# Mutations at the interface of a nanobody with NusG

Target, the bacterial transcription antitermination protein NusG: MEKSWYVVHTYSGYENKVKTNLEKRVETMGMTDKIFRILVPMEEETEVKNGQKKTAMKKVFPGYVLAEMVMTDDSWYVVRNTPGVTGFVGSTAPIKTDSAAS

Starting nanobody (VHH): QVQLQESGGGLVQAGGSLRLSCTASGRTSSIIMMGWFRQAPGKDREFVAAITLRDGSTDNAGSVKGRFTISRDNAKNTVYLQMNSLKPEDTAVYYCAALSPSHRSGPPLRIYWGQGTQVTVSS

All structures were generated computationally, and binding effects were predicted from them rather than measured. Residues were numbered sequentially along each chain, without an antibody scheme. Every mutation was made in the nanobody, and each mutant was compared with its parent, the best design at that point.

The site lay mainly on NusG strands, where Trp5, Val7, Leu39, Tyr64, Leu66 and Val89 formed a largely hydrophobic surface, extended by loop residues Pro41, Val60 and Phe61. Initially, CDR1 covered target Trp5, Val7, Phe61 and Tyr64, CDR2 reached target Ser91 and Ile95, and CDR3 lay over target Leu39, Pro41 and Leu66. The framework also contributed, notably at target Glu43 and Val60.

## CDR2 and the surrounding contacts

The first mutant, Ser29Glu/Asp55Arg/Ser57Thr/Ile111Leu, scored far below the parent. In the parent's CDR2, Asp55 hydrogen-bonded to the backbone of target Ser91 and rested against target Ile95, while Ser57 only grazed the surface. Arginine reversed the charge and added length, possibly disturbing this arrangement, but the mutant could not be placed reliably on NusG.

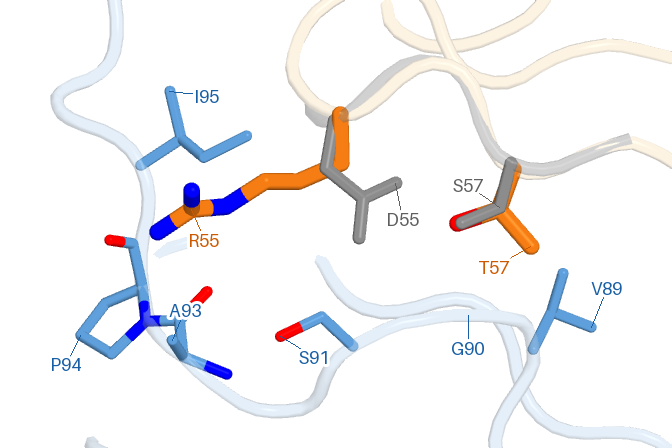
Asp55Arg and Ser57Thr laid onto the parent's pose near target Val89, Ser91 and Ile95, with old side chains gray, new ones orange and target residues blue. Each close-up shows one of several predicted models, with close polar atoms joined by dashes; only those that persist from model to model count as bonds in the text.

Ser30Arg, Ser57Asn and Ile111Leu together were predicted to be damaging. Ser30 in CDR1 had no stable contact to lose, whereas Ile111 in CDR3 had packed against target Val60. Leucine preserved hydrophobicity but moved the side-chain branch, which may have altered that fit. No dependable complex was obtained to test this.

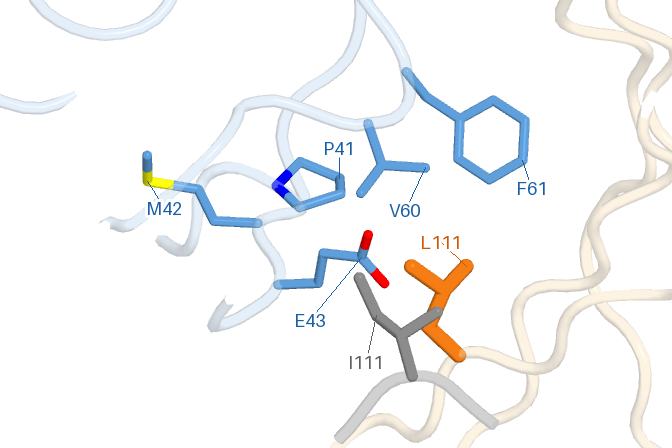
Ile111Leu beside target Glu43, Val60 and Phe61.

With Met33Tyr, Arg54Trp and Asp55Leu, predicted affinity decreased sharply. Met33 in CDR1 had fitted among target Val7, Phe61 and Tyr64, and both CDR2 residues had hydrogen-bonded to the target Ser91 backbone. The new binding mode was uncertain, but rigid aromatic rings may have been hard to accommodate, and leucine offered no polar side chain.

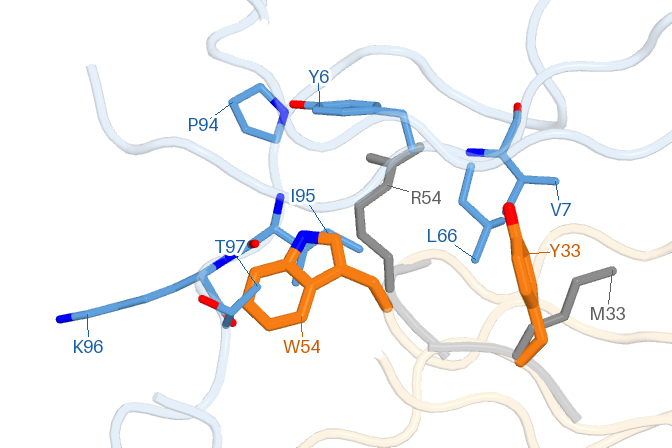
Arg54Trp and Met33Tyr laid onto the parent's pose, with target Tyr6, Val7, Leu66 and Ile95.

## The surface around target Trp5, Val7 and Leu66

The Ile32Phe/Thr52Ile/Ser57Thr/Pro101Glu mutant was expected to reduce affinity. Ile32 in CDR1 and Pro101 in CDR3 had both touched target Trp5, and Thr52 in CDR2 had met target Val7. Extra bulk or a charge beside the indole ring could have been unfavorable, although the new contacts remained unresolved.

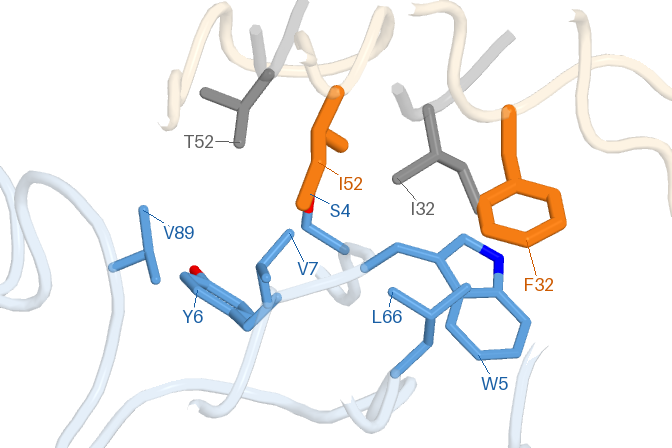
Ile32Phe and Thr52Ile near target Trp5, Val7, Leu66 and Val89.

Ile32Leu, Arg54Pro, Pro101Val and Leu109Arg were predicted to be tolerated, with no gain, and the parent was retained. Leu32 left target Trp5 for Val7, Leu66 and Ile95, while Val101 kept target Trp5 and added Thr97. In CDR3, Arg109 hydrogen-bonded to the target backbone at Val40 and Met42, and His103 engaged target Ser4 and Glu68. These additions may have been offset by losing the Arg54 hydrogen bond and part of the Leu109 packing.

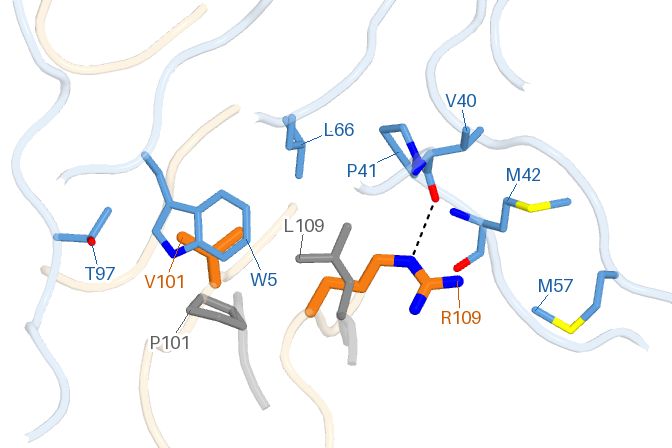
Leu109Arg and Pro101Val with target Trp5, Val40, Met42 and Thr97.

A mutant carrying Ile32Leu, Thr52Ala, Pro108Ile and Ile111Phe scored below the parent. Alanine shortened the side chain facing target Val7, isoleucine removed a CDR3 backbone constraint beside target Leu39, and phenylalanine added bulk near target Val60. Any of these could have mattered, but the modelled complex was too uncertain to tell.

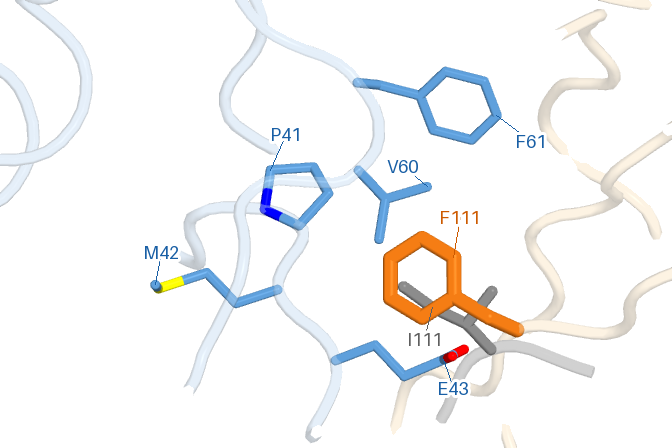
Ile111Phe near target Pro41, Val60 and Phe61.

## The patch around target Phe61

Predicted affinity decreased with Ser29Ile, Ser30Asn, Thr52Glu and Leu99Ile. Neither CDR1 serine had held a lasting contact, but Leu99 in CDR3 had lain against target Pro41, Phe61 and Leu66. Altered branching there, or a carboxylate near nonpolar target Val7, was a plausible cause, though no trustworthy pose emerged.

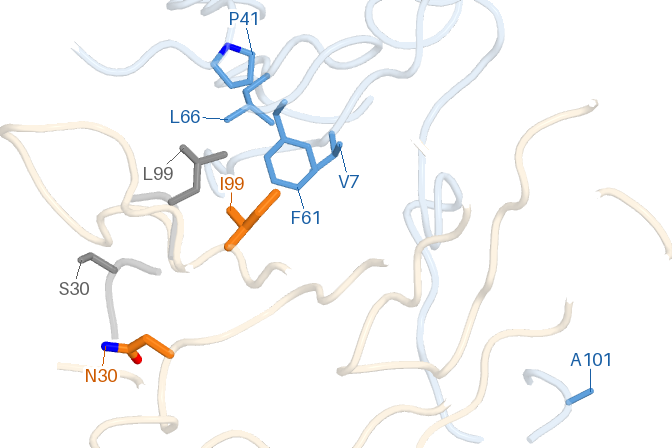
Leu99Ile and Ser30Asn with target Pro41, Phe61, Leu66 and Ala101.

The combination of Ile32Val, Met33Asn, Ala50Leu and Pro101Asp was predicted to be severely damaging. It put polar groups at positions that had faced target Phe61, Tyr64 and Trp5, and enlarged CDR2 residue 50, which had just reached target Phe61. The mutant lacked a well-defined pose, so poor burial of polar groups and crowding remained conjectures.

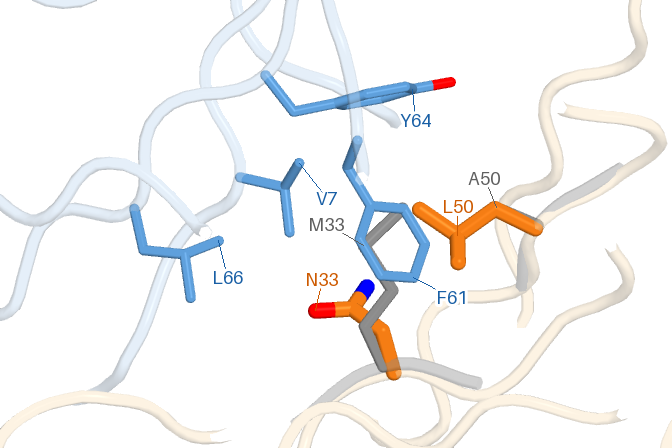
Met33Asn and Ala50Leu laid onto the parent's pose beside target Val7, Phe61, Tyr64 and Leu66.

## The rim of the interface

Ser29Ala/Ile32Leu/Ser102Phe left predicted affinity essentially unchanged and was not carried forward. Position 32 exchanged target Trp5 for Leu66, apparently an even trade of hydrophobic partners. Ala29 stayed free, and Phe102 in CDR3 found no stable partner where serine had brushed target Arg37.

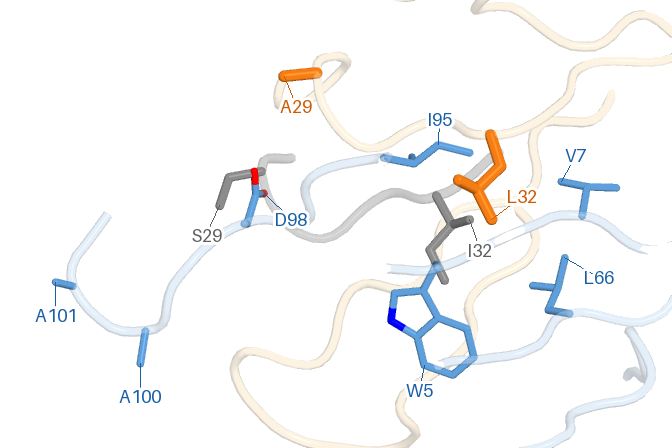
Ile32Leu and Ser29Ala with target Trp5, Leu66, Ile95 and Asp98.

Ser30Gly, Asp55Glu, Leu99Gly and Ser102His were jointly expected to reduce affinity. Glycine removed the side chain at position 99 that had met target Pro41, Phe61 and Leu66, and glutamate lengthened the one bonded to target Ser91. The glycines may also have loosened their loops, but the mutant's contacts could not be assigned.

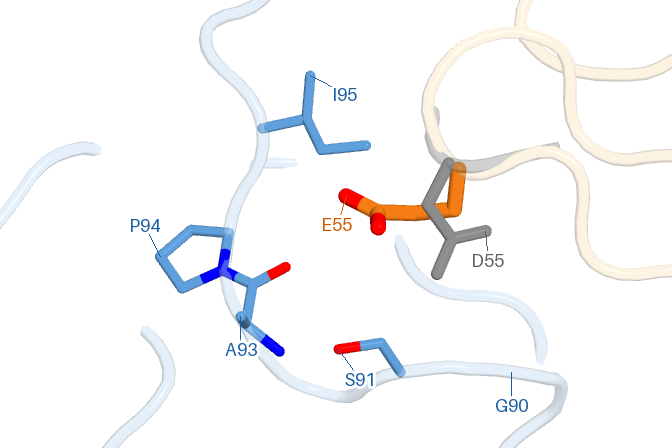
Asp55Glu laid onto the parent's pose near target Gly90, Ser91 and Ile95.

The Ser29Ala/Arg54Ser/Pro101Val mutant scored above the parent and replaced it. Ser54 gave up arginine's contacts with target Tyr6, Ser91 and Ile95, Ala29 made only glancing contact, and Val101 stayed on target Trp5. Nearby, the Ser102 backbone gained a hydrogen bond to target Trp5 and His103 reached target Lys3 and Ser4, although Asp59 lost its packing against target Tyr64. Removing proline may have let CDR3 settle closer, but Pro101Val had also appeared in a neutral mutant and could not be credited alone.

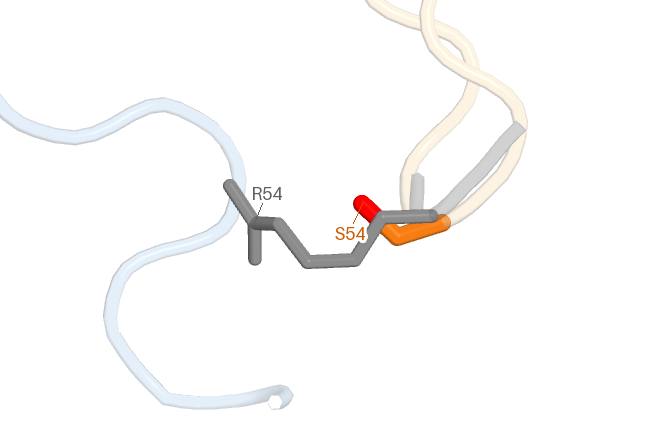
Arg54Ser, with the earlier nanobody laid onto the mutant's pose and no target residue close enough to be drawn.

## The surface around target Tyr64 and Val89

Thr52Val, Asp55Ser, Ser57His and Val101Ile were predicted to be advantageous, and all were retained. Where serine had skimmed target Val89, His57 packed against both it and target Tyr64 and hydrogen-bonded to the tyrosine, a dual role suited to a polar ring. Val52, shaped like threonine but nonpolar, added target Val7 to its contact with Val89, and Ile101 reached target Thr97 as well as Trp5. These gains presumably outweighed the losses, which included the hydrogen bonds from Asp55 to target Gly90 and from Ser102 to target Trp5.

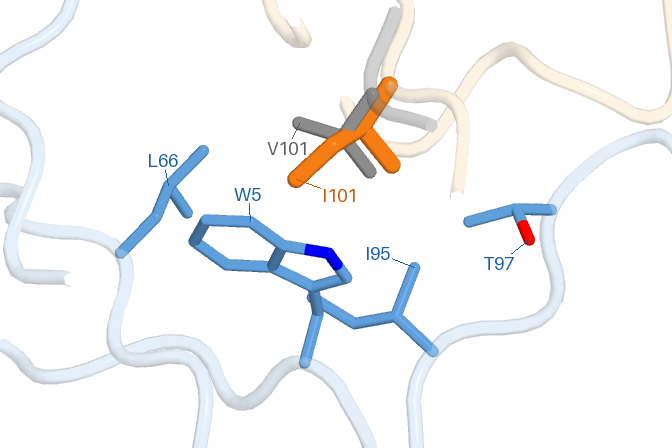
Val101Ile with target Trp5, Leu66, Ile95 and Thr97.

On adding Met33Ile and Ser105Ala, predicted affinity increased, giving the next parent. Ile33 met target Phe61 and Tyr64 just as methionine had, CDR3 position 105 remained without a stable contact, and Arg27 lost a salt bridge to target Asp98. The contacts did not explain the gain, though the less flexible isoleucine may have been easier to order.

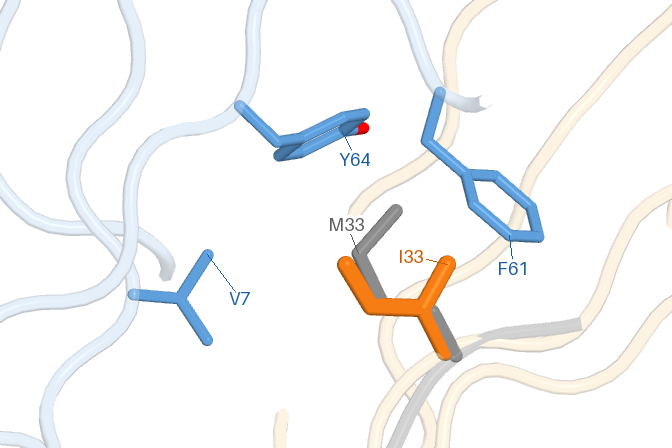
Met33Ile among target Val7, Phe61 and Tyr64.

## CDR3 and CDR2 across target Leu39, Pro41 and Tyr64

Ser55Asn/Asp59Thr/Leu109Pro/Ile111Val was expected to reduce affinity greatly. In CDR2, Asn55 gained packing against target Gly90 and Thr59 a hydrogen bond to target Tyr64. Pro109 kept target Leu39 and Leu66, but Val111 lost target Met42, Pro108 lost target Leu39 and Val52 lost target Val7. The salt bridge from framework Arg45 to target Glu43 also disappeared. The added proline may have distorted CDR3 and shifted the wider interface.

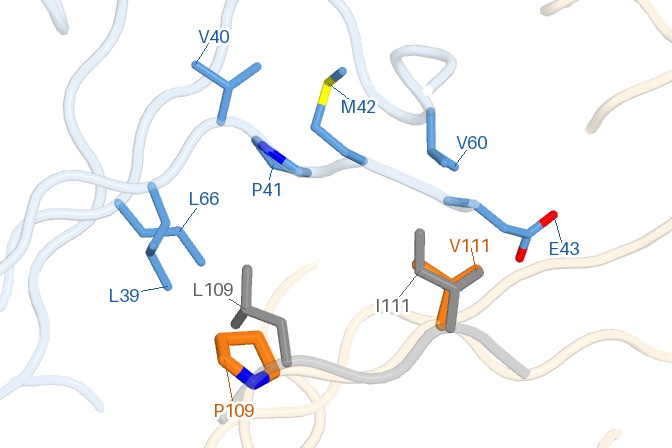
Leu109Pro and Ile111Val with target Leu39, Met42, Val60 and Leu66.

The mutant combining Asp59Pro, Ala98Ser, Leu99Pro and Leu109Ile scored far below the parent. Pro99 kept target Phe61 but lost Pro41, and Ile32 lost target Leu66. Pro59 packed against target Tyr64 and Val89, while Ser98 and Ile109 kept the old contacts. These modest changes poorly explained so large an effect, and backbone strain from the prolines was one possibility.

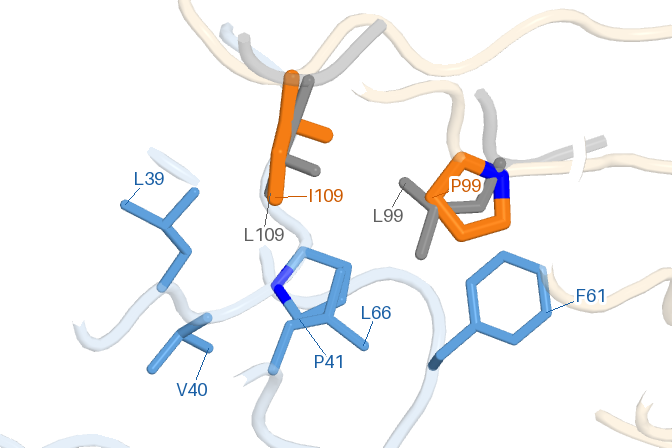
Leu109Ile and Leu99Pro with target Leu39, Pro41, Phe61 and Leu66.

Leu99Ala, Ile101Val, Ser102Thr and Leu109Met were expected to enhance affinity and were carried forward. Ala99 and Val101 kept only target Phe61 and Trp5, respectively, while Met109 moved from target Leu39 and Leu66 to Pro41 and Met42. Previously unengaged, position 102 formed backbone hydrogen bonds to target Trp5 and Arg37, and Ile32 gained target Trp5, Val7 and Thr92. Smaller side chains and a flexible methionine may together have allowed closer seating.

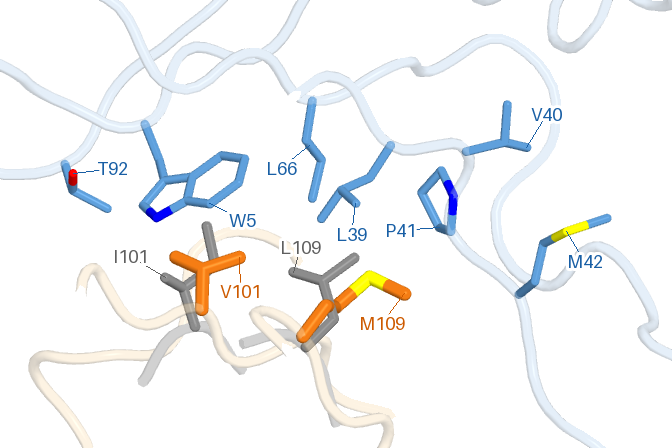
Leu109Met and Ile101Val with target Trp5, Leu39, Pro41 and Met42.

With His57Ser, Thr102Leu and Arg104Tyr, predicted affinity decreased steeply. Ser57 hydrogen-bonded to the target Val89 backbone but lacked histidine's contacts with target His9 and Tyr64. In CDR3, Leu102 kept its backbone bond to target Arg37 but lost that to Trp5, and position 104 lost its backbone bond to target Arg37. Ile32 and Val52 also lost packing, suggesting disruption across the loops.

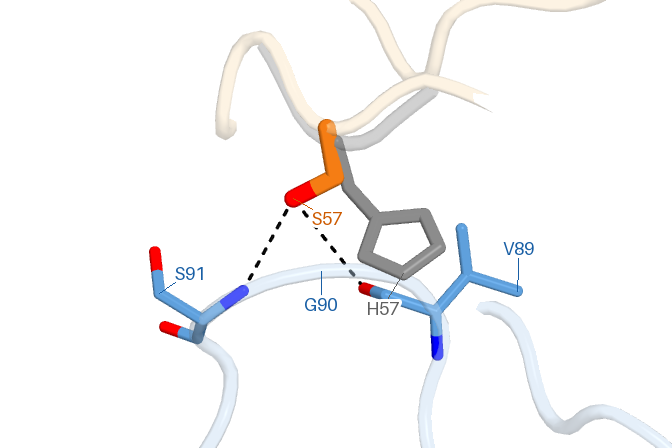
His57Ser, with the parent laid onto the mutant's pose, near target Val89, Gly90 and Ser91.

## The complete interface

The best design was the mutant that introduced Leu99Ala, Ile101Val, Ser102Thr and Leu109Met. It scored far above the starting nanobody, and its interface was modelled with confidence. Relative to the start, it carried Ser29Ala, Met33Ile, Thr52Val, Arg54Ser, Asp55Ser, Ser57His, Leu99Ala, Pro101Val, Ser102Thr, Ser105Ala and Leu109Met.

Final sequence: QVQLQESGGGLVQAGGSLRLSCTASGRTASIIIMGWFRQAPGKDREFVAAIVLSSGHTDNAGSVKGRFTISRDNAKNTVYLQMNSLKPEDTAVYYCAAASVTHRAGPPMRIYWGQGTQVTVSS

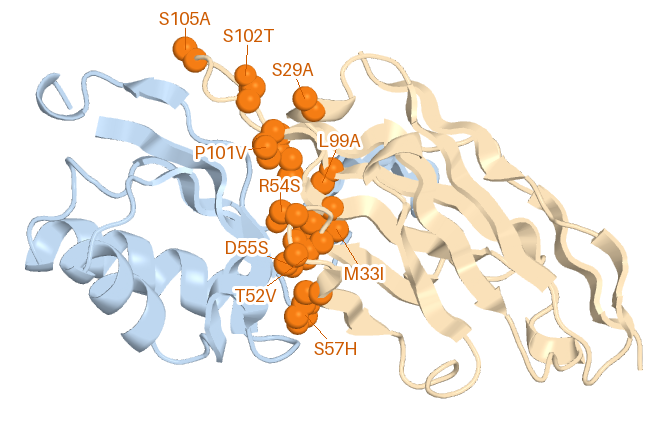
The final complex, with NusG pale blue, the nanobody pale orange and side chains differing from the start as orange spheres.

The predictions favored medium-sized aliphatic side chains at nanobody positions 32, 33, 52 and 101, covering target Trp5, Val7, Phe61 and Tyr64. In CDR2 they favored histidine at 57 against target Tyr64, and small polar residues at 54 and 55 beside the target backbone. The preferred CDR3 combined alanine at 99, flexible hydrophobic methionine at 109 and backbone hydrogen bonds from positions 102–104 and 106 to target Arg37, with His103 bonded to target Glu68. Pro108, Ile111 and the framework aromatics Phe37, Phe47 and Trp113 completed the packing.

Disfavored mutants included those with charges at 52 or 101, tyrosine or asparagine at 33, larger residues at 55, new prolines at 59, 99 or 109, or any tested replacement of Ile111. Because mutations were always made in groups, these were inferred preferences rather than isolated effects. Overall, the predictions favored compact hydrophobic packing and a CDR3 backbone able to hydrogen-bond to NusG over added bulk or charge.